Fitting a nanobody to a thioredoxin-like protein

How do you cover a greasy patch of protein when it is surrounded by charges? That was the problem posed by our target, a thioredoxin-like protein from Pseudomonadota. Its site set two helical phenylalanines among acidic and basic side chains, with a strand running nearby. Burying aromatic rings is usually favorable, but taking water away from a charge is costly unless a partner replaces it.

Nothing here was measured: the structures were computed, and every binding outcome was inferred from them.

Here is the target: MHRKLLPALVMAATAFSPALATAAELLMLEQPGCAWCARFNAEIAPAWPKTDEGRRAPLRRVDITMPWPEDLVDVRKERFTPTFVLMEDGKEVGRLIGYVGDEFFWFRIGELLSKLPADDS

And here is the starting nanobody: DVQLVESGGGLVQAGGSLRLSCAASGFTLSKYTLYWGRQAPGKGREWVSGINEDGGRKAYASSVKGRFTISRDNAKNTLYLQMNNLKPEDTALYYCAKSEWIGGVLQFYWGQGTQVTVSS

Folding the sequences together gives this model.
């Protein structure tokens, strides 16, 4: 007689629902060989997730030379890279075209982000 | 009507200084983030400097940082750009702008510009 009943410990791991479902995101429209994209990647990107700005709008990269993600079908395409598109709940709030250095990026992104979570209707 | 009018441009030798002014009419500057931009012949417009509503935050392009100073006087409804140690590559038409958030889109309203020419 074989004891074949292992008690299946079904752990309902519901402990880590992402409570951040209302988070904005910052799209970075990029492409291979983009020199200003490389500048952004060196100067801003490493710090972005450690800042208040980056926690409010996590960076999401979109390679414009590849098929666009299906959830971004309504986002207006842009050939100039880098281009930064602020999204809130799947909708574009605004965009910044180009990167011209870290100080001006922080200034302009701060202006853009001042509308979050401002659903100022 | 709403206008931004730049002044203070001119011809100056390298190493010299100029102070640009931007006077607003038809609206109150104190409600807006303000900018200076410039456009050299044959090139696109580029950002030079920005200043937030109360002047507590300022930004500069790397090519002008340390030489240019943006300021605002909200009581006089005026934006300034102090340009020191001018170089021939600073030659451009200089514009002021305000930005505002309209319908979920950040929009810019530009002045007509003032010419700065720096001779070697």
């Amino acid at each position: 007689m074989h004891r074949k009943l292992l008690p299946a410990l079904v752990m309902a791991a519901t402990a880590f629902s992402p409570a951040l479902a209302t988070a904005a995101e910052l799209l970075m429209l990029e492409q291979p060989g983009c020199a200003w994209c490389a500048r952004f990647n060196a100067e801003i990107a490493p710090a972005w997730p450690k800042t208040d700005e980056g926690r409010r709008a996590p960076l999401r990269r979109v390679d414009i030379t590849m098929p666009w993600p299906e959830d971004l079908v309504d986002v207006r395409k842009e050939r100039f890279t880098p281009t930064f598109v602020l999204m809130e709940d799947g909708k574009e709030v605004g965009r910044l075209i180009g990167y011209v250095g870290d100080e001006f990026f922080w200034f302009r992104i701060g202006e853009l982000l001042s509308k979050l979570p401002a659903d100022d209707s | 009507d709403v206008q931004l009018v730049e002044s203070g441009g001119g011809l100056v030798q390298a190493g010299g200084s100029l102070r640009l002014s931007c006077a607003a009419s038809g609206f109150t500057l104190s409600k807006y983030t303000l900018y200076w931009g410039r456009q050299a012949p044959g090139k696109g417009r580029e950002w030079v400097s920005g200043i937030n509503e109360d002047g507590g935050r300022k930004a500069y392009a790397s090519s002008v940082k340390g030489r240019f100073t943006i300021s605002r006087d909200n009581a006089k409804n005026t934006l300034y750009l102090q340009m020191n140690n001018l170089k021939p590559e600073d030659t451009a038409l200089y514009y002021c702008a305000k930005s505002e958030w309209i319908g979920g889109v950040l929009q810019f309203y530009w002045g007509q510009g003032t010419q700065v020419t720096v001779s070697s």

I'll number residues sequentially along each chain, without an antibody numbering scheme. Each round was built on the best design so far and compared with it.

We began with Y35F, in the binder's CDR1, and the predicted change in binding was a decrease. Tyr35 had rested against the target's Phe104 and Phe107, whereas the variant could not be placed reliably. Phenylalanine keeps the ring and drops only the hydroxyl, so that polar group probably mattered, although the starting contacts showed no partner for it. Tyrosine stayed.

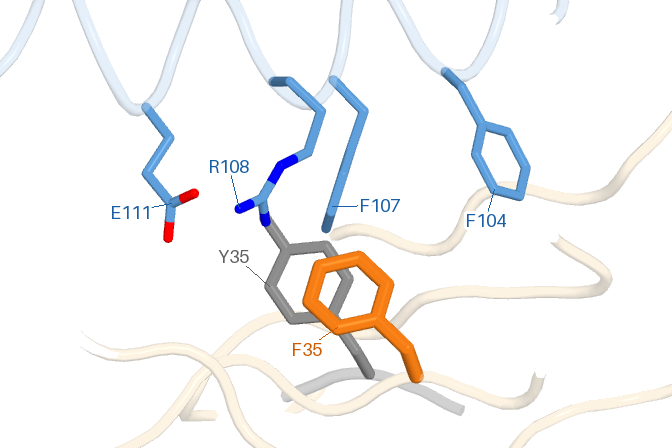
Y35F near the target's Phe104, Phe107, Arg108 and Glu111, with the old side chain gray, the new one orange and target residues blue. In every panel, a dashed line is a polar contact in that particular model; the description keeps to bonds found in a majority of the models.

Round two tried G50R, in CDR2. All told, this variant was predicted to bind more weakly. The binder's Gly50 had just grazed the target's Phe104 and Phe107, and with arginine no convincing complex emerged. A long, charged side chain may have had nowhere to go beside those rings, and glycine was kept.

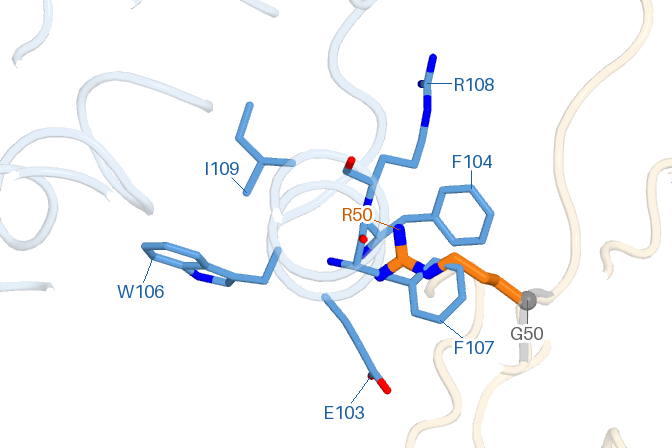
G50R laid onto the earlier design's pose, among target residues including Phe104, Trp106 and Phe107.

Round three brought K58T, also in CDR2. With it present, the binder's hold was expected to tighten greatly. Lys58 had only brushed the target's Glu103 and Phe107, and threonine brushed Phe107 alone. More happened elsewhere. The binder's Arg57 gained a hydrogen bond to the backbone of target Phe107, and its Trp101 gained packing against target Leu96 and Glu111, while its Ala59 came away from target Glu103. Threonine is short, branched and comfortable in extended backbone, so it may have helped by settling its neighbors into place. This became the best design so far.

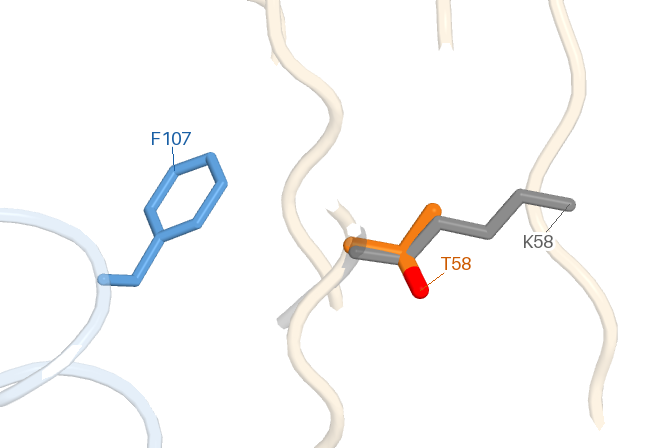
K58T beside the target's Phe107.

Round four paired R57W in CDR2 with G104S in CDR3. The predicted change in binding was a large decrease. The binder's Arg57 had both lain against target Phe107 and bonded to its backbone, while its Gly104 had shared a backbone hydrogen bond with target Arg95. The variant had no dependable pose and was dropped. Tryptophan lacks arginine's flexible reach, and serine restricts the backbone more than glycine does, so either could have been responsible.

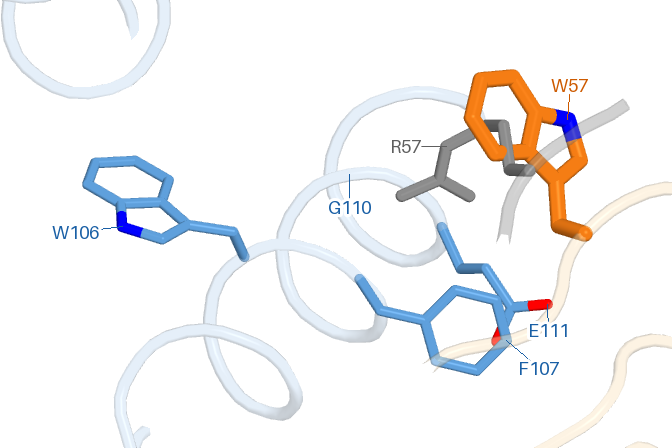
R57W with the target's Trp106, Phe107, Gly110 and Glu111.

In round five the substitution was L106D, in CDR3. Overall, the variant was computed to bind far more weakly. Leu106 had leaned on the target's Arg108, but aspartate found no lasting partner, and the binder's Trp101 lost its packing against target Glu111. You might expect an acid to suit an arginine. Remember, though, that arginine also has a hydrocarbon stem, which leucine may have been using. Leucine remained.

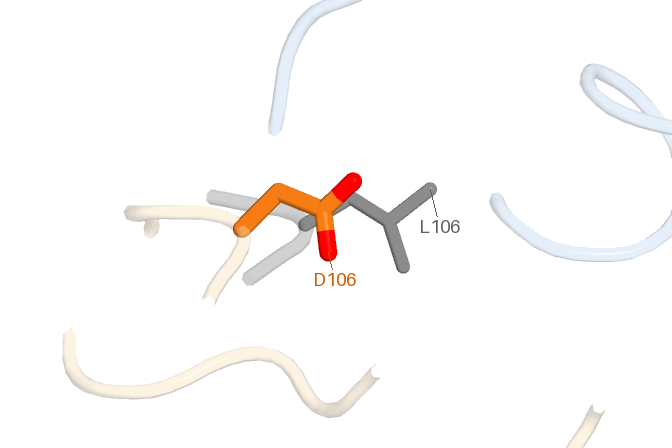
L106D with the old binder laid onto the new pose, and no target residue near enough to draw.

Round six tested G50S. With serine there, the predicted hold loosened sharply. The light contact of the binder's Gly50 with target Phe104 and Phe107 gave way to an uncertain placement. Even a small side chain seemed unwelcome, suggesting either very little room or a backbone that needed glycine. The contacts did not explain why serine cost so much, and it was not kept.

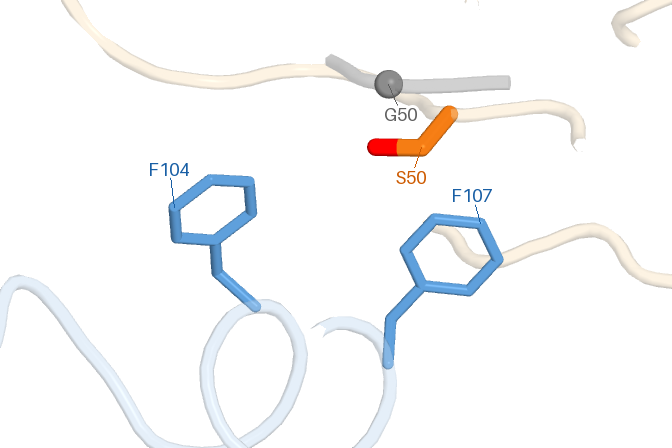
G50S next to the target's Phe104 and Phe107.

Round seven combined T33Y in CDR1 with G50W in CDR2. The computed effect on binding was a steep decrease. The binder's Thr33 had sat against target Phe107, a ring that its Gly50 also skimmed. With two bulky aromatics added, no trustworthy complex was predicted. Crowding would fit the other results at position 50, but this pair could not apportion the blame. Both were discarded.

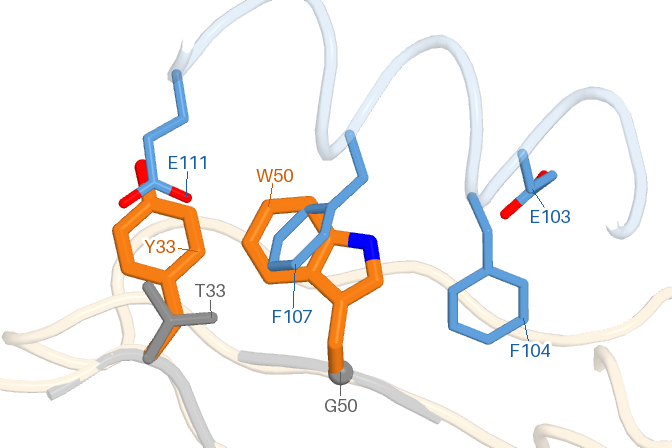
T33Y and G50W laid onto the earlier design's pose, with the target's Glu103, Phe104, Phe107 and Glu111.

Round eight tried E53N, in CDR2. All told, this variant was predicted to bind more strongly. The binder's Glu53 had been close to the target's Glu111, putting two negative charges together. Neutral asparagine made no persistent contact at all, so the gain most likely came from relieving repulsion. Notice that a substitution can help without adding a contact of its own. E53N joined K58T in the best design so far.

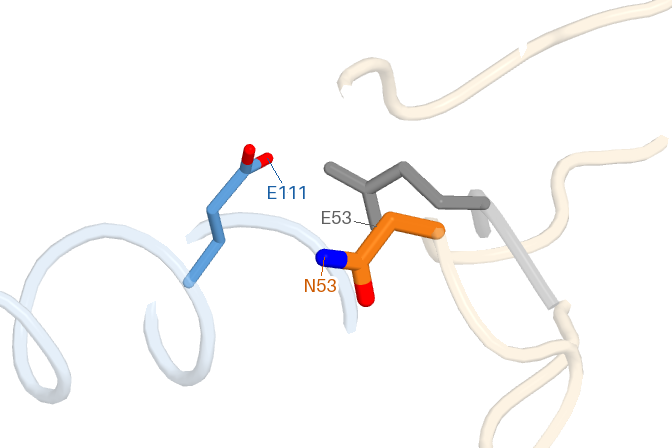
E53N and the target's Glu111.

Round nine applied L106D to this new background. Given that substitution, the hold was expected to loosen greatly. Leu106 had by now been nestled against the target's Leu96 and Arg108. Aspartate did form a salt bridge with Arg108, but it also came near the like charge of target Glu111. The binder gained packing from Thr33 onto that glutamate and from Phe108 onto that arginine. Meanwhile, target Arg108 lost a hydrogen bond from binder Tyr35 and packing from binder Trp47, and target Glu111 lost a hydrogen bond from binder Trp101. The salt bridge apparently could not pay for all that, and leucine stayed again.

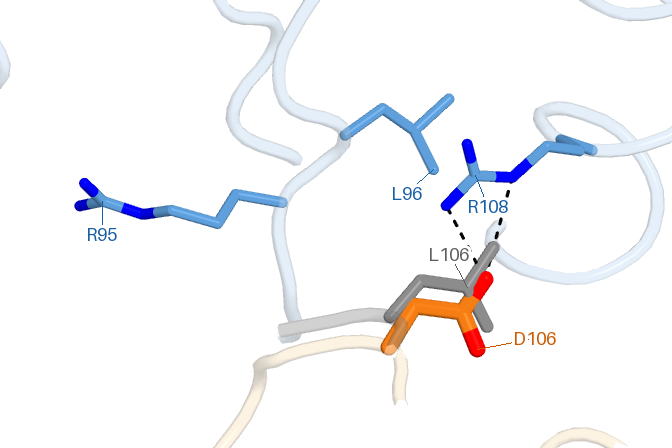
L106D among the target's Arg95, Leu96 and Arg108.

For R57L, in round ten, the predicted change in binding was a large decrease. At this stage the binder's Arg57 had been covering target Phe107 and donating a hydrogen bond to the backbone of target Trp106. Leucine preserved the packing but could not supply the bond. Farther off, the binder's Tyr35 and Leu106 stopped packing against target Arg108, and Leu106 also left target Leu96. A greasy contact alone seemed insufficient here, and arginine was retained.

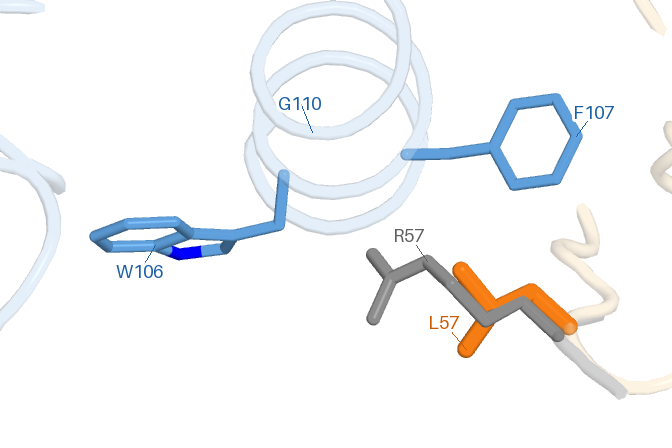
R57L beside the target's Trp106, Phe107 and Gly110.

Round eleven put T33A in CDR1 together with G103L in CDR3. On balance, the variant was modelled as binding more weakly. Thr33 had packed against target Phe107 and hydrogen-bonded to target Glu111. Alanine touched both but lacked the hydroxyl, and the binder's Tyr35 and Ser99 bonded to that glutamate instead. At binder position 103, a faint contact with target Arg76 became a hydrogen bond through the leucine's backbone. However, Tyr35 lost its bond and packing with target Arg108, and binder Arg57 lost its bond to the backbone of target Trp106. The losses presumably outweighed the gains, though neither substitution was tested alone. Neither went forward.

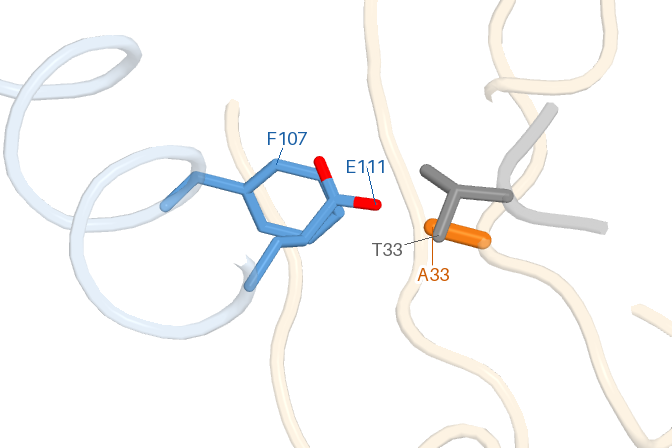
T33A with the target's Phe107 and Glu111.

Round twelve tested T33H. With histidine present, the expected hold became much looser. Like threonine, it hydrogen-bonded to the target's Glu111, but its packing moved from target Phe107 to that glutamate. The binder's Arg57 again lost its bond to the target backbone. Keeping the bond at position 33 was evidently not enough, perhaps because threonine's compact shape mattered too. Thr33 stayed.

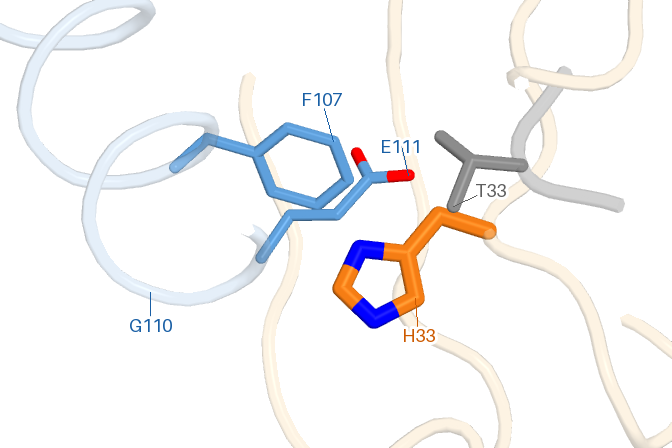
T33H near the target's Phe107, Gly110 and Glu111.

Round thirteen made two substitutions in CDR2, I51F and T58D. The computed change in binding was a large drop. The binder's Ile51 and Thr58 had each made only glancing contact with target Phe107, and the variant could not be positioned with confidence. Such light contacts explained little. The larger ring or the new charge might have disturbed the shape of CDR2, and the pair was set aside.

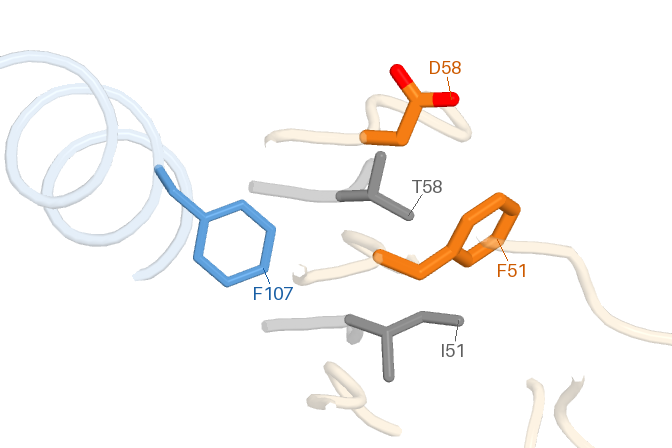
I51F and T58D with the target's Phe107.

Round fourteen made two substitutions in CDR3, W101E and V105I. All told, this variant was predicted to bind more strongly. Trp101 had spread across the target's Leu96, Glu111, Leu112 and Lys115, with a hydrogen bond to Glu111. Glutamate traded all that for a salt bridge with Lys115. Val105 had lain against target Arg95 and Ile97, whereas isoleucine met target Glu92.

Other contacts shifted as well. The binder's Tyr35 left target Arg108 and bonded to target Glu111, its Thr33 went from bonding with that glutamate to packing against it, and its Trp47 reached target Leu96. The benefit may have come from this wider reseating, and I can't credit either substitution alone. Both were carried forward.

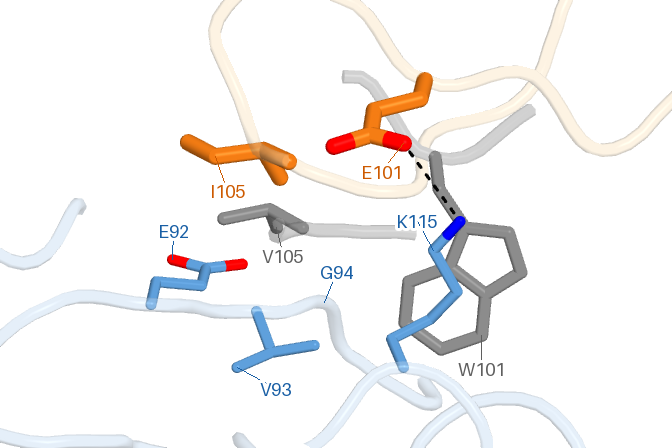
W101E and V105I with the old binder laid onto the new pose, near the target's Glu92, Val93, Gly94 and Lys115.

Round fifteen tried A59T, in CDR2. With it in place, the hold was predicted to loosen greatly. The binder's Ala59 had been tucked against target Glu103 and Phe107, and the threonine variant yielded no reliable arrangement. A space that suited a methyl group was probably too tight for a branched, polar side chain. Alanine was kept.

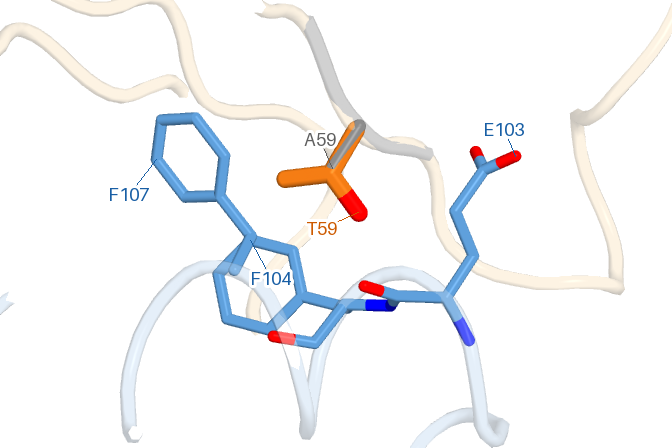
A59T laid onto the earlier design's pose, beside the target's Glu103, Phe104 and Phe107.

The best design overall was therefore the one from round fourteen, carrying E53N, K58T, W101E and V105I. Its interface was modelled with confidence, and its predicted binding was far better than that of the starting nanobody.

Here is its sequence: DVQLVESGGGLVQAGGSLRLSCAASGFTLSKYTLYWGRQAPGKGREWVSGINNDGGRTAYASSVKGRFTISRDNAKNTLYLQMNNLKPEDTALYYCAKSEEIGGILQFYWGQGTQVTVSS

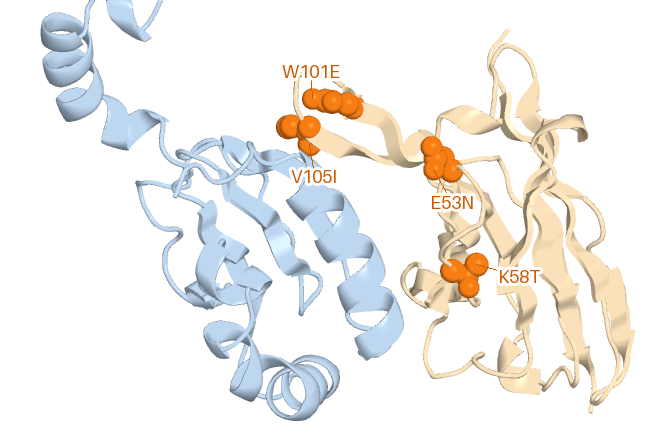
The whole final complex, with the target pale blue, the binder pale orange and the side chains that differ from the start as orange spheres.

So what did this target want? The predictions favored a close fit around its Phe104 and Phe107, supplied by the binder's aromatic Tyr35 and Trp47, compact Thr33 and long Arg57, with tiny Gly50 and Ala59 leaving room. Threonine was strongly preferred to lysine at binder position 58, despite making little contact.

Around that core, the predictions favored polar partners. The binder's Tyr35 and Ser99 bonded to target Glu111, while its Lys65 and Glu101 formed salt bridges with target Glu103 and Lys115, respectively. Framework residues Trp47, Tyr60 and Ser62 added hydrogen bonds involving backbone atoms. In CDR3, Ile105 met the target's strand, and hydrophobic Leu106 paired its backbone with target Val93 while lying against target Glu111, Leu112 and Lys115.

The things to avoid, by these same predictions, were any added side chain at binder position 50, extra bulk at 33 or 59, the loss of the polar tips of Tyr35 and Arg57, and an acid at 53 or 106, within reach of the target's Glu111.